Editing a nanobody against immunity protein Imm1

The target was immunity protein Imm1 from Micromonosporaceae, possibly a single domain of it.

Target sequence: MTLWLCDYHGHPYALSDPEEAGRRFDEQVRAVMPHGGRGQTLTVGPAGQPVLRVDVDIDADRAAVRWLPDNSYATTPEAADTGITVYESADVGLVEIPTALVGLDTATARGLVMEYVATAQRPAGVSWIRQA

Starting nanobody, numbered sequentially along the chain: EVQLQASGGGLVQPGGSLRLSCAASGILSDFNHTSWYRQAPGKQREVVATILNDGTTLYQDSVEGRFTISRDMAKNTVYLQMNSLKPEDTAVYFCNAFREKGDRRHYWGQGTQVTVSS

Predicted starting complex, target first:
């Protein structure tokens, strides 16, 4: 099954393996969004079926990773001291990701993307929280 | 400046219940969110439950359906009702609150021990 990383315009990039996913992630998070910053939303999943959502700002070194099937968020032991603003899509524009949900750094988010591409399952190396 | 006081831990049998309390010396409406964390021996601290300023509640998979986070704004207190306790819930529990307005700091309470054992 081919997995795709999609940018905020929905432009898809085929991912052949976890290492390519890491390289594609690295390239994409450096892109400047229309608001002038680098905060952006990426998705990963089968064609037309996003499964993993990443809200990331490389300048803040913060991210939120969401598992879309149940709207759960990855967590870490550390508590973030700032939220991030991301350009979600051309239709929505800027979205604030609250401090409580943005506890990952970019390296951890990158690793979760690579783990998802390797396994096609929700990454197991972190804890997850969701609305009941 | 802000102090959090966690209480309510103890020894309980599997299947039992406990209610943890976290009393804040400040006004809870000044905080963006309040969370309960736990840390078992030899493990990293983890988020168990979070309540956001708008009342939204979020739970870790392993406690969803068994634990309920709530708050009493008049008493400036956050609660964690823990039902159907399992040995795996044994840990020191900590409350945390994030004060975005003003100093943008996390405040941590002292831990309270929860032990679930036969």
């Amino acid at each position: 099954m081919t997995l795709w990383l999609c940018d905020y315009h929905g432009h898809p990039y085929a991912l052949s393996d976890p290492e390519e996913a890491g390289r594609r992630f690295d390239e994409q998070v450096r892109a400047v969004m229309p608001h002038g910053g680098r905060g952006q939303t990426l998705t990963v999943g089968p064609a037309g079926q996003p499964v993993l959502r990443v809200d990331v700002d490389i300048d803040a070194d913060r991210a939120a990773v969401r598992w879309l099937p149940d709207n759960s968020y990855a967590t870490t032991p550390e508590a973030a001291d700032t939220g991030i603003t991301v350009y979600e899509s051309a239709d929505v524009g800027l979205v604030e990701i609250p401090t409580a949900l943005v506890g990952l750094d970019t390296a951890t988010a990158r690793g979760l993307v690579m783990e998802y591409v390797a396994t096609a399952q929700r990454p197991a190396g972190v804890s997850w929280i969701r609305q009941a | 400046e802000v102090q959090l006081q966690a209480s309510g831990g103890g020894l309980v049998q599997p299947g039992g219940s406990l209610r943890l309390s976290c009393a804040a010396s400040g006004i809870l409406s000044d905080f963006n969110h309040t969370s309960w964390y736990r840390q078992a021996p030899g493990k990293q601290r983890e988020v168990v439950a979070t309540i956001l300023n708008d009342g939204t509640t979020l739970y870790q998979d392993s406690v969803e359906g068994r634990f309920t986070i709530s708050r009493d704004m008049a008493k400036n207190t956050v609660y964690l009702q823990m039902n159907s306790l399992k040995p795996e819930d044994t840990a020191v529990y900590f409350c945390n609150a994030f004060r975005e307005k003003g100093d943008r700091r996390h405040y941590w309470g002292q831990g309270t021990q929860v032990t679930v054992s036969s």

All structures and effects here were computed, by comparing predicted interfaces, and none was measured.

Design 1. Under two edits, H to I at position 33 in CDR1 and R to L at position 104 in CDR3, predicted affinity fell sharply. In the parent, the best design so far, H33 lay against the target's T99 and A100, while R104 hydrogen-bonded to its T82 and the backbone of D81. Neither new side chain can form such bonds, but no reliable pose emerged, and the edits could not be judged separately.

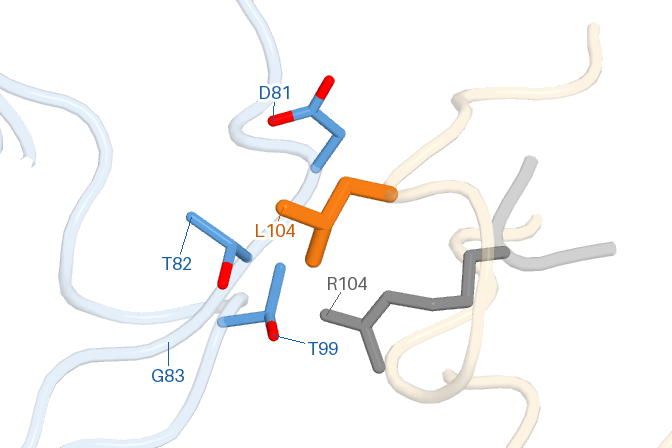
R to L at position 104, overlaid on the parent's pose, with the old side chain gray, the new one orange and target residues D81, T82, G83 and T99 blue. Throughout, dashed lines are the polar contacts of just the one model drawn; the text goes by what most predictions agree on, which may be fewer bonds.

Design 2. Introducing L to S at position 58 in CDR2 greatly decreased predicted affinity. The leucine had rested on I129, R130 and Q131, along a target strand. Serine is probably too small and polar to cover that surface, and the complex could no longer be modelled with confidence.

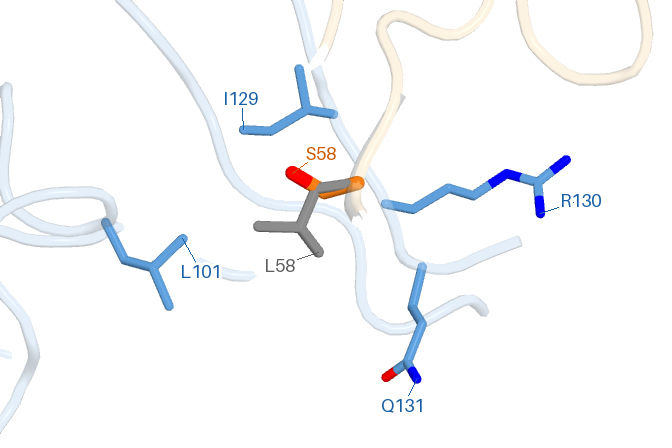
L to S at position 58, overlaid on the parent's pose, beside target L101, I129, R130 and Q131.

Design 3. For Y in place of R at position 104, the predicted outcome was a large loss of affinity. No dependable pose was found. Like leucine before it, tyrosine lacks arginine's charge and flexible reach, which may have been needed for the hydrogen bonds to the target's D81 and T82.

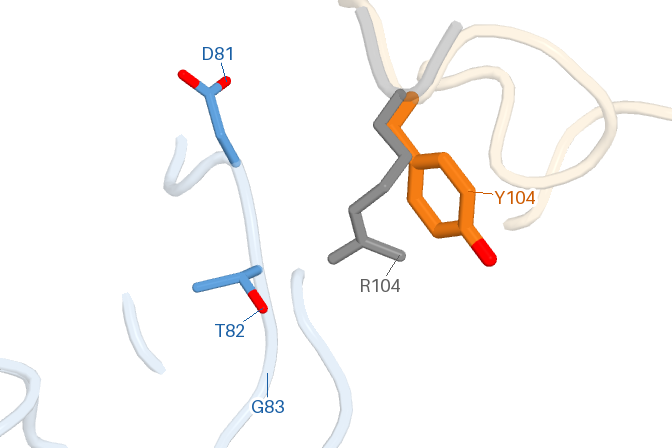
R to Y at position 104, near target D81, T82 and G83.

Design 4. With T to D at position 50 and L to I at position 52, both in CDR2, predicted affinity dropped steeply. Both original residues had only grazed the target's A100. A charge beside that nonpolar side chain could be costly, but with two edits and an uncertain pose, the cause stayed open.

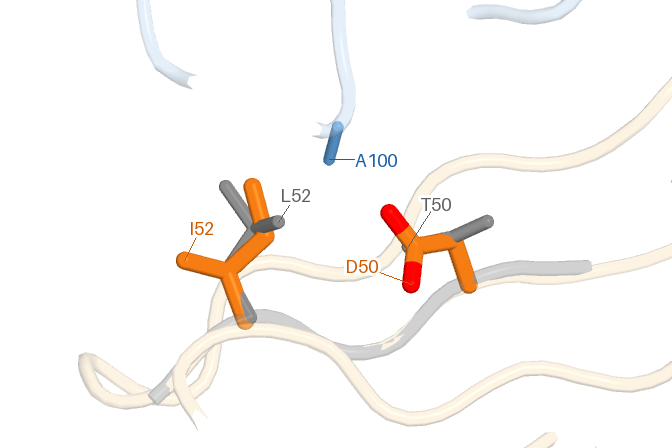
T to D at position 50 and L to I at position 52, overlaid on the parent's pose, near target A100.

Design 5. Changing L to I at position 58 greatly lowered predicted affinity and left the pose uncertain. Isoleucine is as large and nonpolar as leucine but branches closer to the backbone. Shape therefore seemed to matter against the target's I129, R130 and Q131.

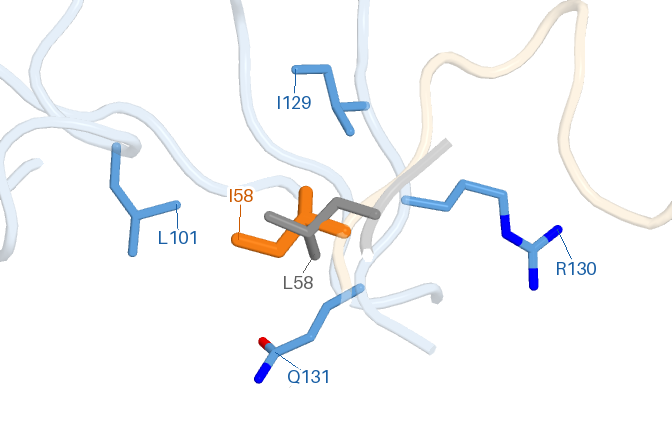
L to I at position 58, beside target L101, I129, R130 and Q131.

Design 6. For T to L at position 50, the prediction was a gain of affinity. Where threonine had scarcely reached the target's A100, leucine packed against it, probably burying more nonpolar surface. The binder's L58 exchanged contact with Q131 for Y73, and its D61 came near the target's similarly charged D70. This became the parent.

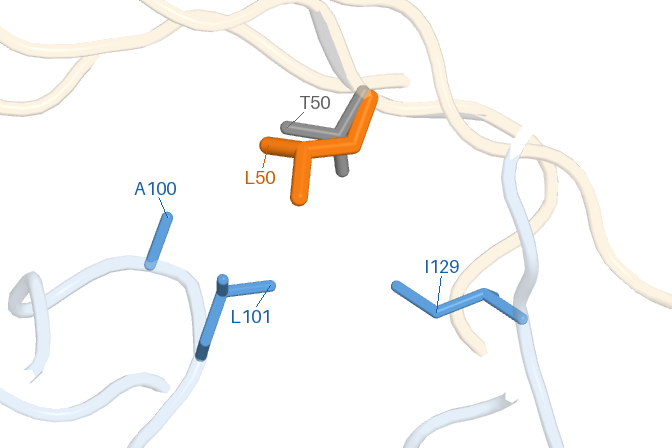
T to L at position 50, with target A100, L101 and I129.

Design 7. Under H to Y at position 33, predicted affinity went up. Tyrosine kept histidine's contacts with the target's T99 and A100, and also reached A80, packing against it and hydrogen-bonding to its backbone. The longer side chain apparently bridged helix and loop. Elsewhere, the binder's Y37 met A79, L58 met L101, and L50 traded A100 for I129. The edit was carried forward.

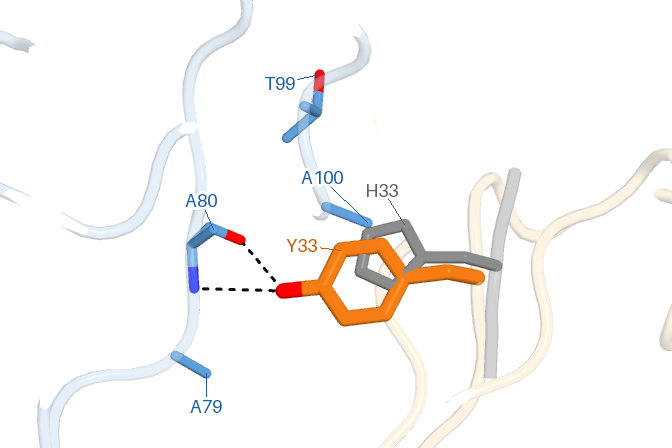
H to Y at position 33, with target A79, A80, T99 and A100.

Design 8. Introducing F to L at position 98 in CDR3 left predicted affinity essentially unchanged. Leucine touched the target's D81 and T99 as phenylalanine had, suggesting that a ring was not required. The binder's Y33 and E100 lost contact with T99, and R104 lost its bond to the D81 backbone, at no evident cost. The parent was kept.

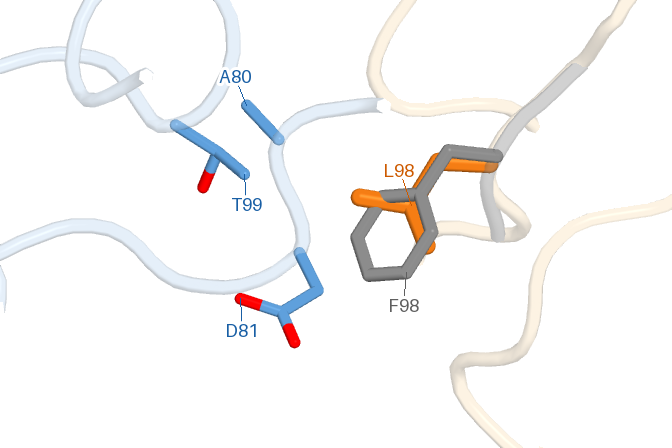
F to L at position 98, with target A80, D81 and T99.

Design 9. For L to F at position 58 together with H to N at position 106 in CDR3, the predicted outcome was a gain of affinity. Phenylalanine retained the target's Y73, L101, I129 and R130 and added Q131, plausibly because a ring covers more surface. Asparagine still lay against A79 and bonded to the A80 backbone, but lacked histidine's bond to the A79 backbone.

Nearby, the binder's L50 regained A100 and T57 formed a backbone hydrogen bond with A132. Its Y33 lost T99, E64 lost A132, and D61 lost a backbone bond with W128. Neither edit could be credited alone, and both entered the new parent.

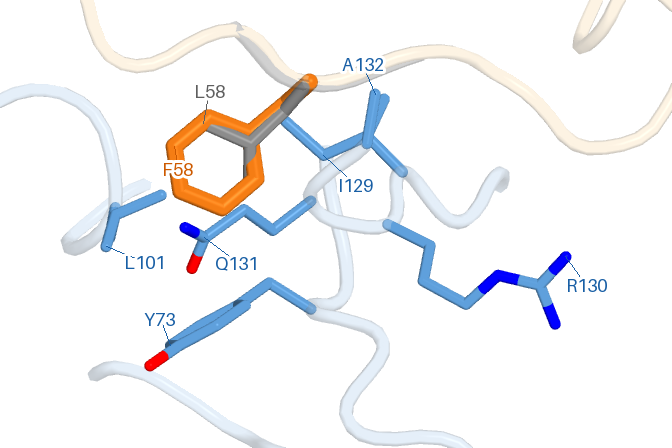
L to F at position 58, with target Y73, L101, I129, R130, Q131 and A132.

Design 10. Under Y to F at position 59 in CDR2, predicted affinity held steady. The backbone hydrogen bond with the target's R130 and the packing against A132 both survived, so the hydroxyl appeared dispensable. New contacts from the binder's R45 to P77 and E64 to A132 brought no clear benefit, and the parent stayed.

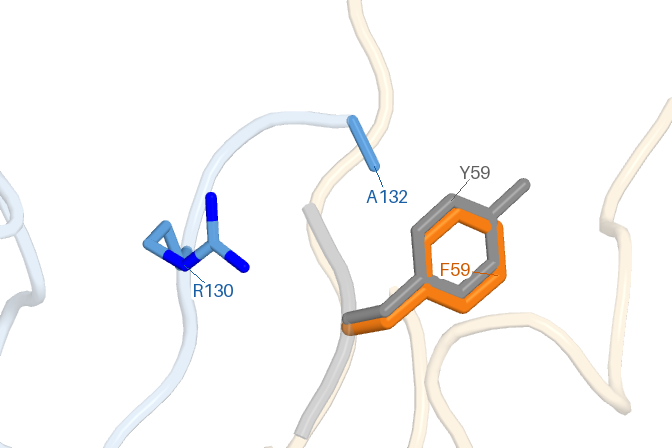
Y to F at position 59, with target R130 and A132.

Design 11. Replacing Y with D at position 59 made little difference to predicted affinity. Packing against the target's A132 disappeared, but the backbone bond with R130 remained, suggesting that this position worked mainly through its main chain. The binder's Q60 also met S127, and D61 recovered its backbone bond with W128. The edit was not kept.

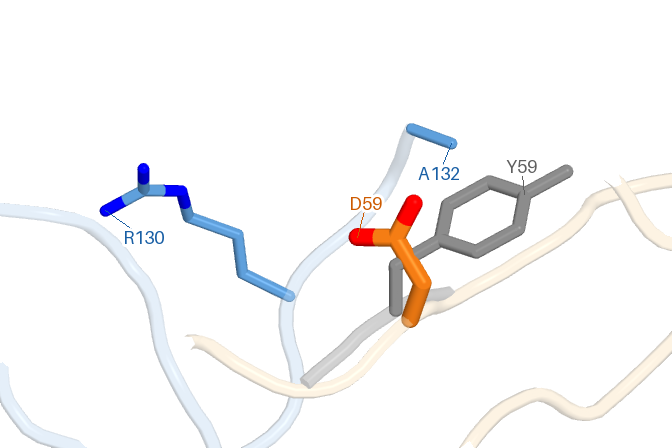
Y to D at position 59, with target R130 and A132.

Design 12. For N to R at position 96 in CDR3, the prediction was a large loss of affinity. Asparagine had only brushed the target's A79, whereas arginine packed against it and bonded to the A80 backbone. However, the binder's Y33 lost its packing on A80 while regaining T99, Y37 lost A79, and R45 lost its bond to the P77 backbone. The bulky arginine probably crowded its neighbors away from this loop.

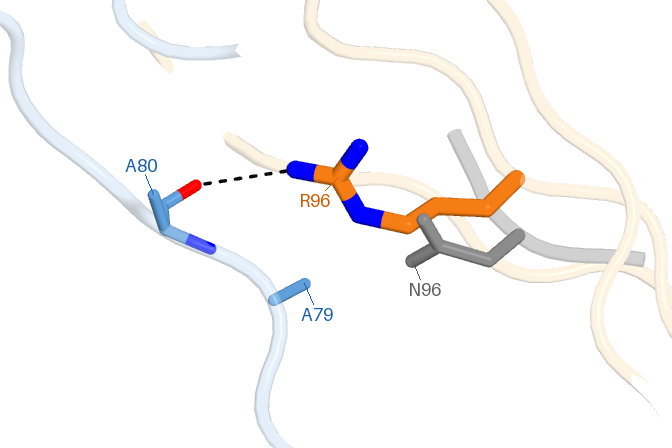
N to R at position 96, with target A79 and A80.

Design 13. Under F to A at position 58, predicted affinity plunged, and no trustworthy pose remained. A methyl group could hardly replace a ring spanning the target's Y73, L101, I129, R130 and Q131. As with serine, the likely problem was too little side chain.

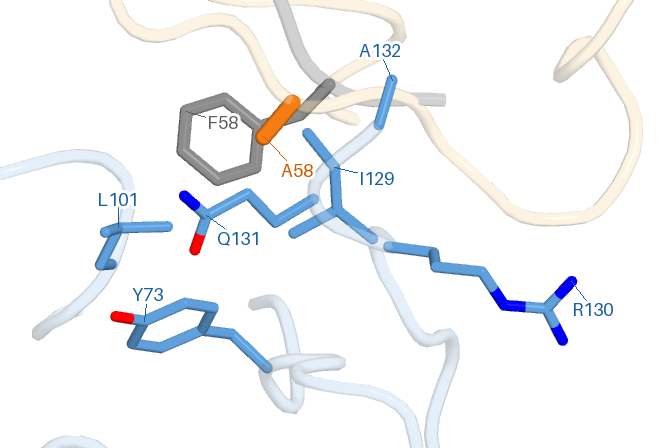
F to A at position 58, with target Y73, L101, I129, R130, Q131 and A132.

Design 14. Introducing T to S at position 57 in CDR2 left predicted affinity about the same. Both residues made a backbone-to-backbone hydrogen bond with the target's A132, which presumably had no need of threonine's methyl group. The parent was retained.

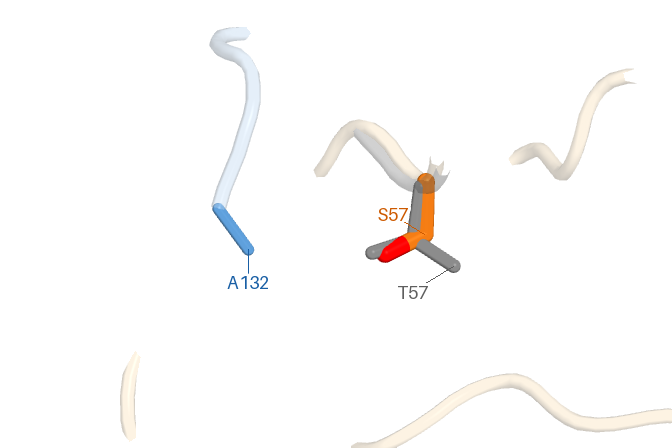
T to S at position 57, with target A132.

Design 15. For F to R at position 58, the computed outcome was a large loss of affinity, without a reliable pose. Bulk alone was apparently insufficient. Arginine would bring a positive charge to the target's nonpolar L101 and I129, right beside its positive R130.

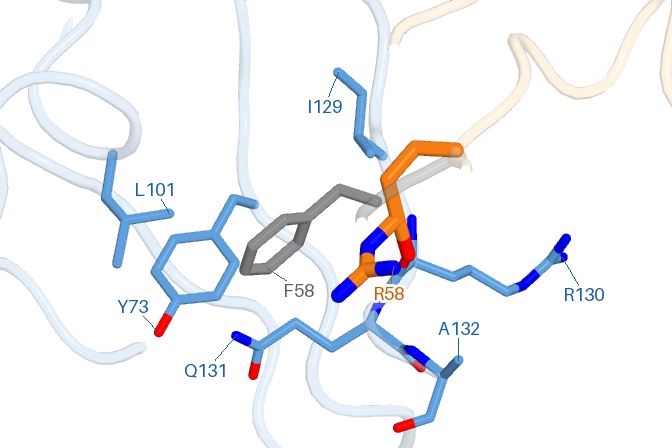
F to R at position 58, with target Y73, L101, I129, R130, Q131 and A132.

Design 16. Under F to Y at position 58, predicted affinity held level. Tyrosine covered the same target residues, from Y73 and L101 to the strand at I129, R130 and Q131. The ring seemed to do the work, with the hydroxyl merely tolerated, and the parent kept phenylalanine.

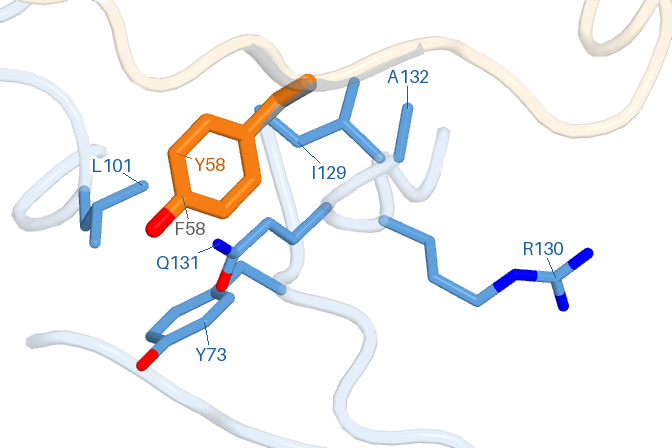
F to Y at position 58, with target Y73, L101, I129, R130, Q131 and A132.

Design 17. Changing L back to T at position 50 greatly decreased predicted affinity. Leucine's packing against the target's A100 gave way to glancing contact with A100 and I129. New contacts from the binder's Y33 to T99 and L52 to P98 did not compensate. Together with design 6, this suggested that the site needed leucine's nonpolar reach.

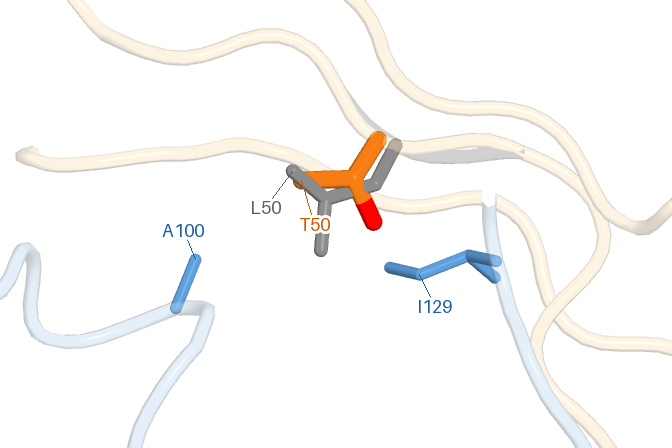
L to T at position 50, with target A100 and I129.

Design 18. For F to Y at position 58 combined with Y to R at position 59, the prediction was no real change in affinity. Y58 preserved the ring's contacts. R59 kept the backbone bond with the target's R130 and the packing against A132, and bringing its positive charge near R130 carried no apparent penalty. The parent was unchanged.

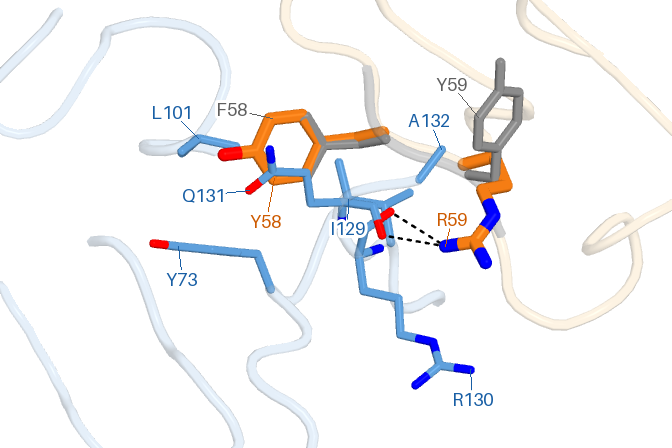
F to Y at position 58 and Y to R at position 59, with target Y73, L101, I129, R130, Q131 and A132.

The best overall was design 9, which carried H to Y at position 33, T to L at position 50, L to F at position 58 and H to N at position 106. Its interface was modelled with confidence, and its predicted affinity was far above that of the start.

Final sequence: EVQLQASGGGLVQPGGSLRLSCAASGILSDFNYTSWYRQAPGKQREVVALILNDGTTFYQDSVEGRFTISRDMAKNTVYLQMNSLKPEDTAVYFCNAFREKGDRRNYWGQGTQVTVSS

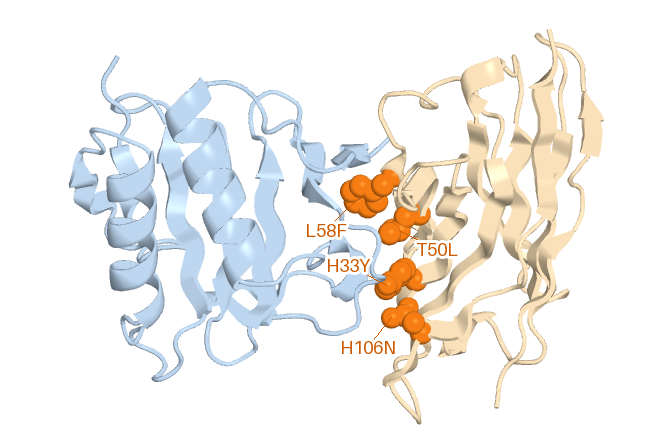
The final complex, with the target pale blue, the binder pale orange and side chains that differ from the start as orange spheres.

For this target, the predictions favored nonpolar packing around L101 and I129, supported by hydrogen bonds to exposed backbone. Binder position 58 called for phenylalanine or tyrosine, with leucine workable earlier. Position 50 favored leucine against the target's A100, and position 33 favored tyrosine reaching the A80 backbone.

Binder positions 57 and 59 bonded through their main chains and accepted every substitution tried, while position 98 took phenylalanine or leucine. In the final model, the binder's N106 and framework residues Y37, Q44, R45 and W108 held the target loop from P77 to A80, and its D61 and E64 formed salt bridges with R122 and R130, respectively.

The predictions argued against alanine, serine, isoleucine or arginine at binder position 58, and against threonine at 50. They also disfavored replacing R104 with tyrosine, at least in the starting design, and putting arginine at 96, where new contacts came at the expense of existing ones.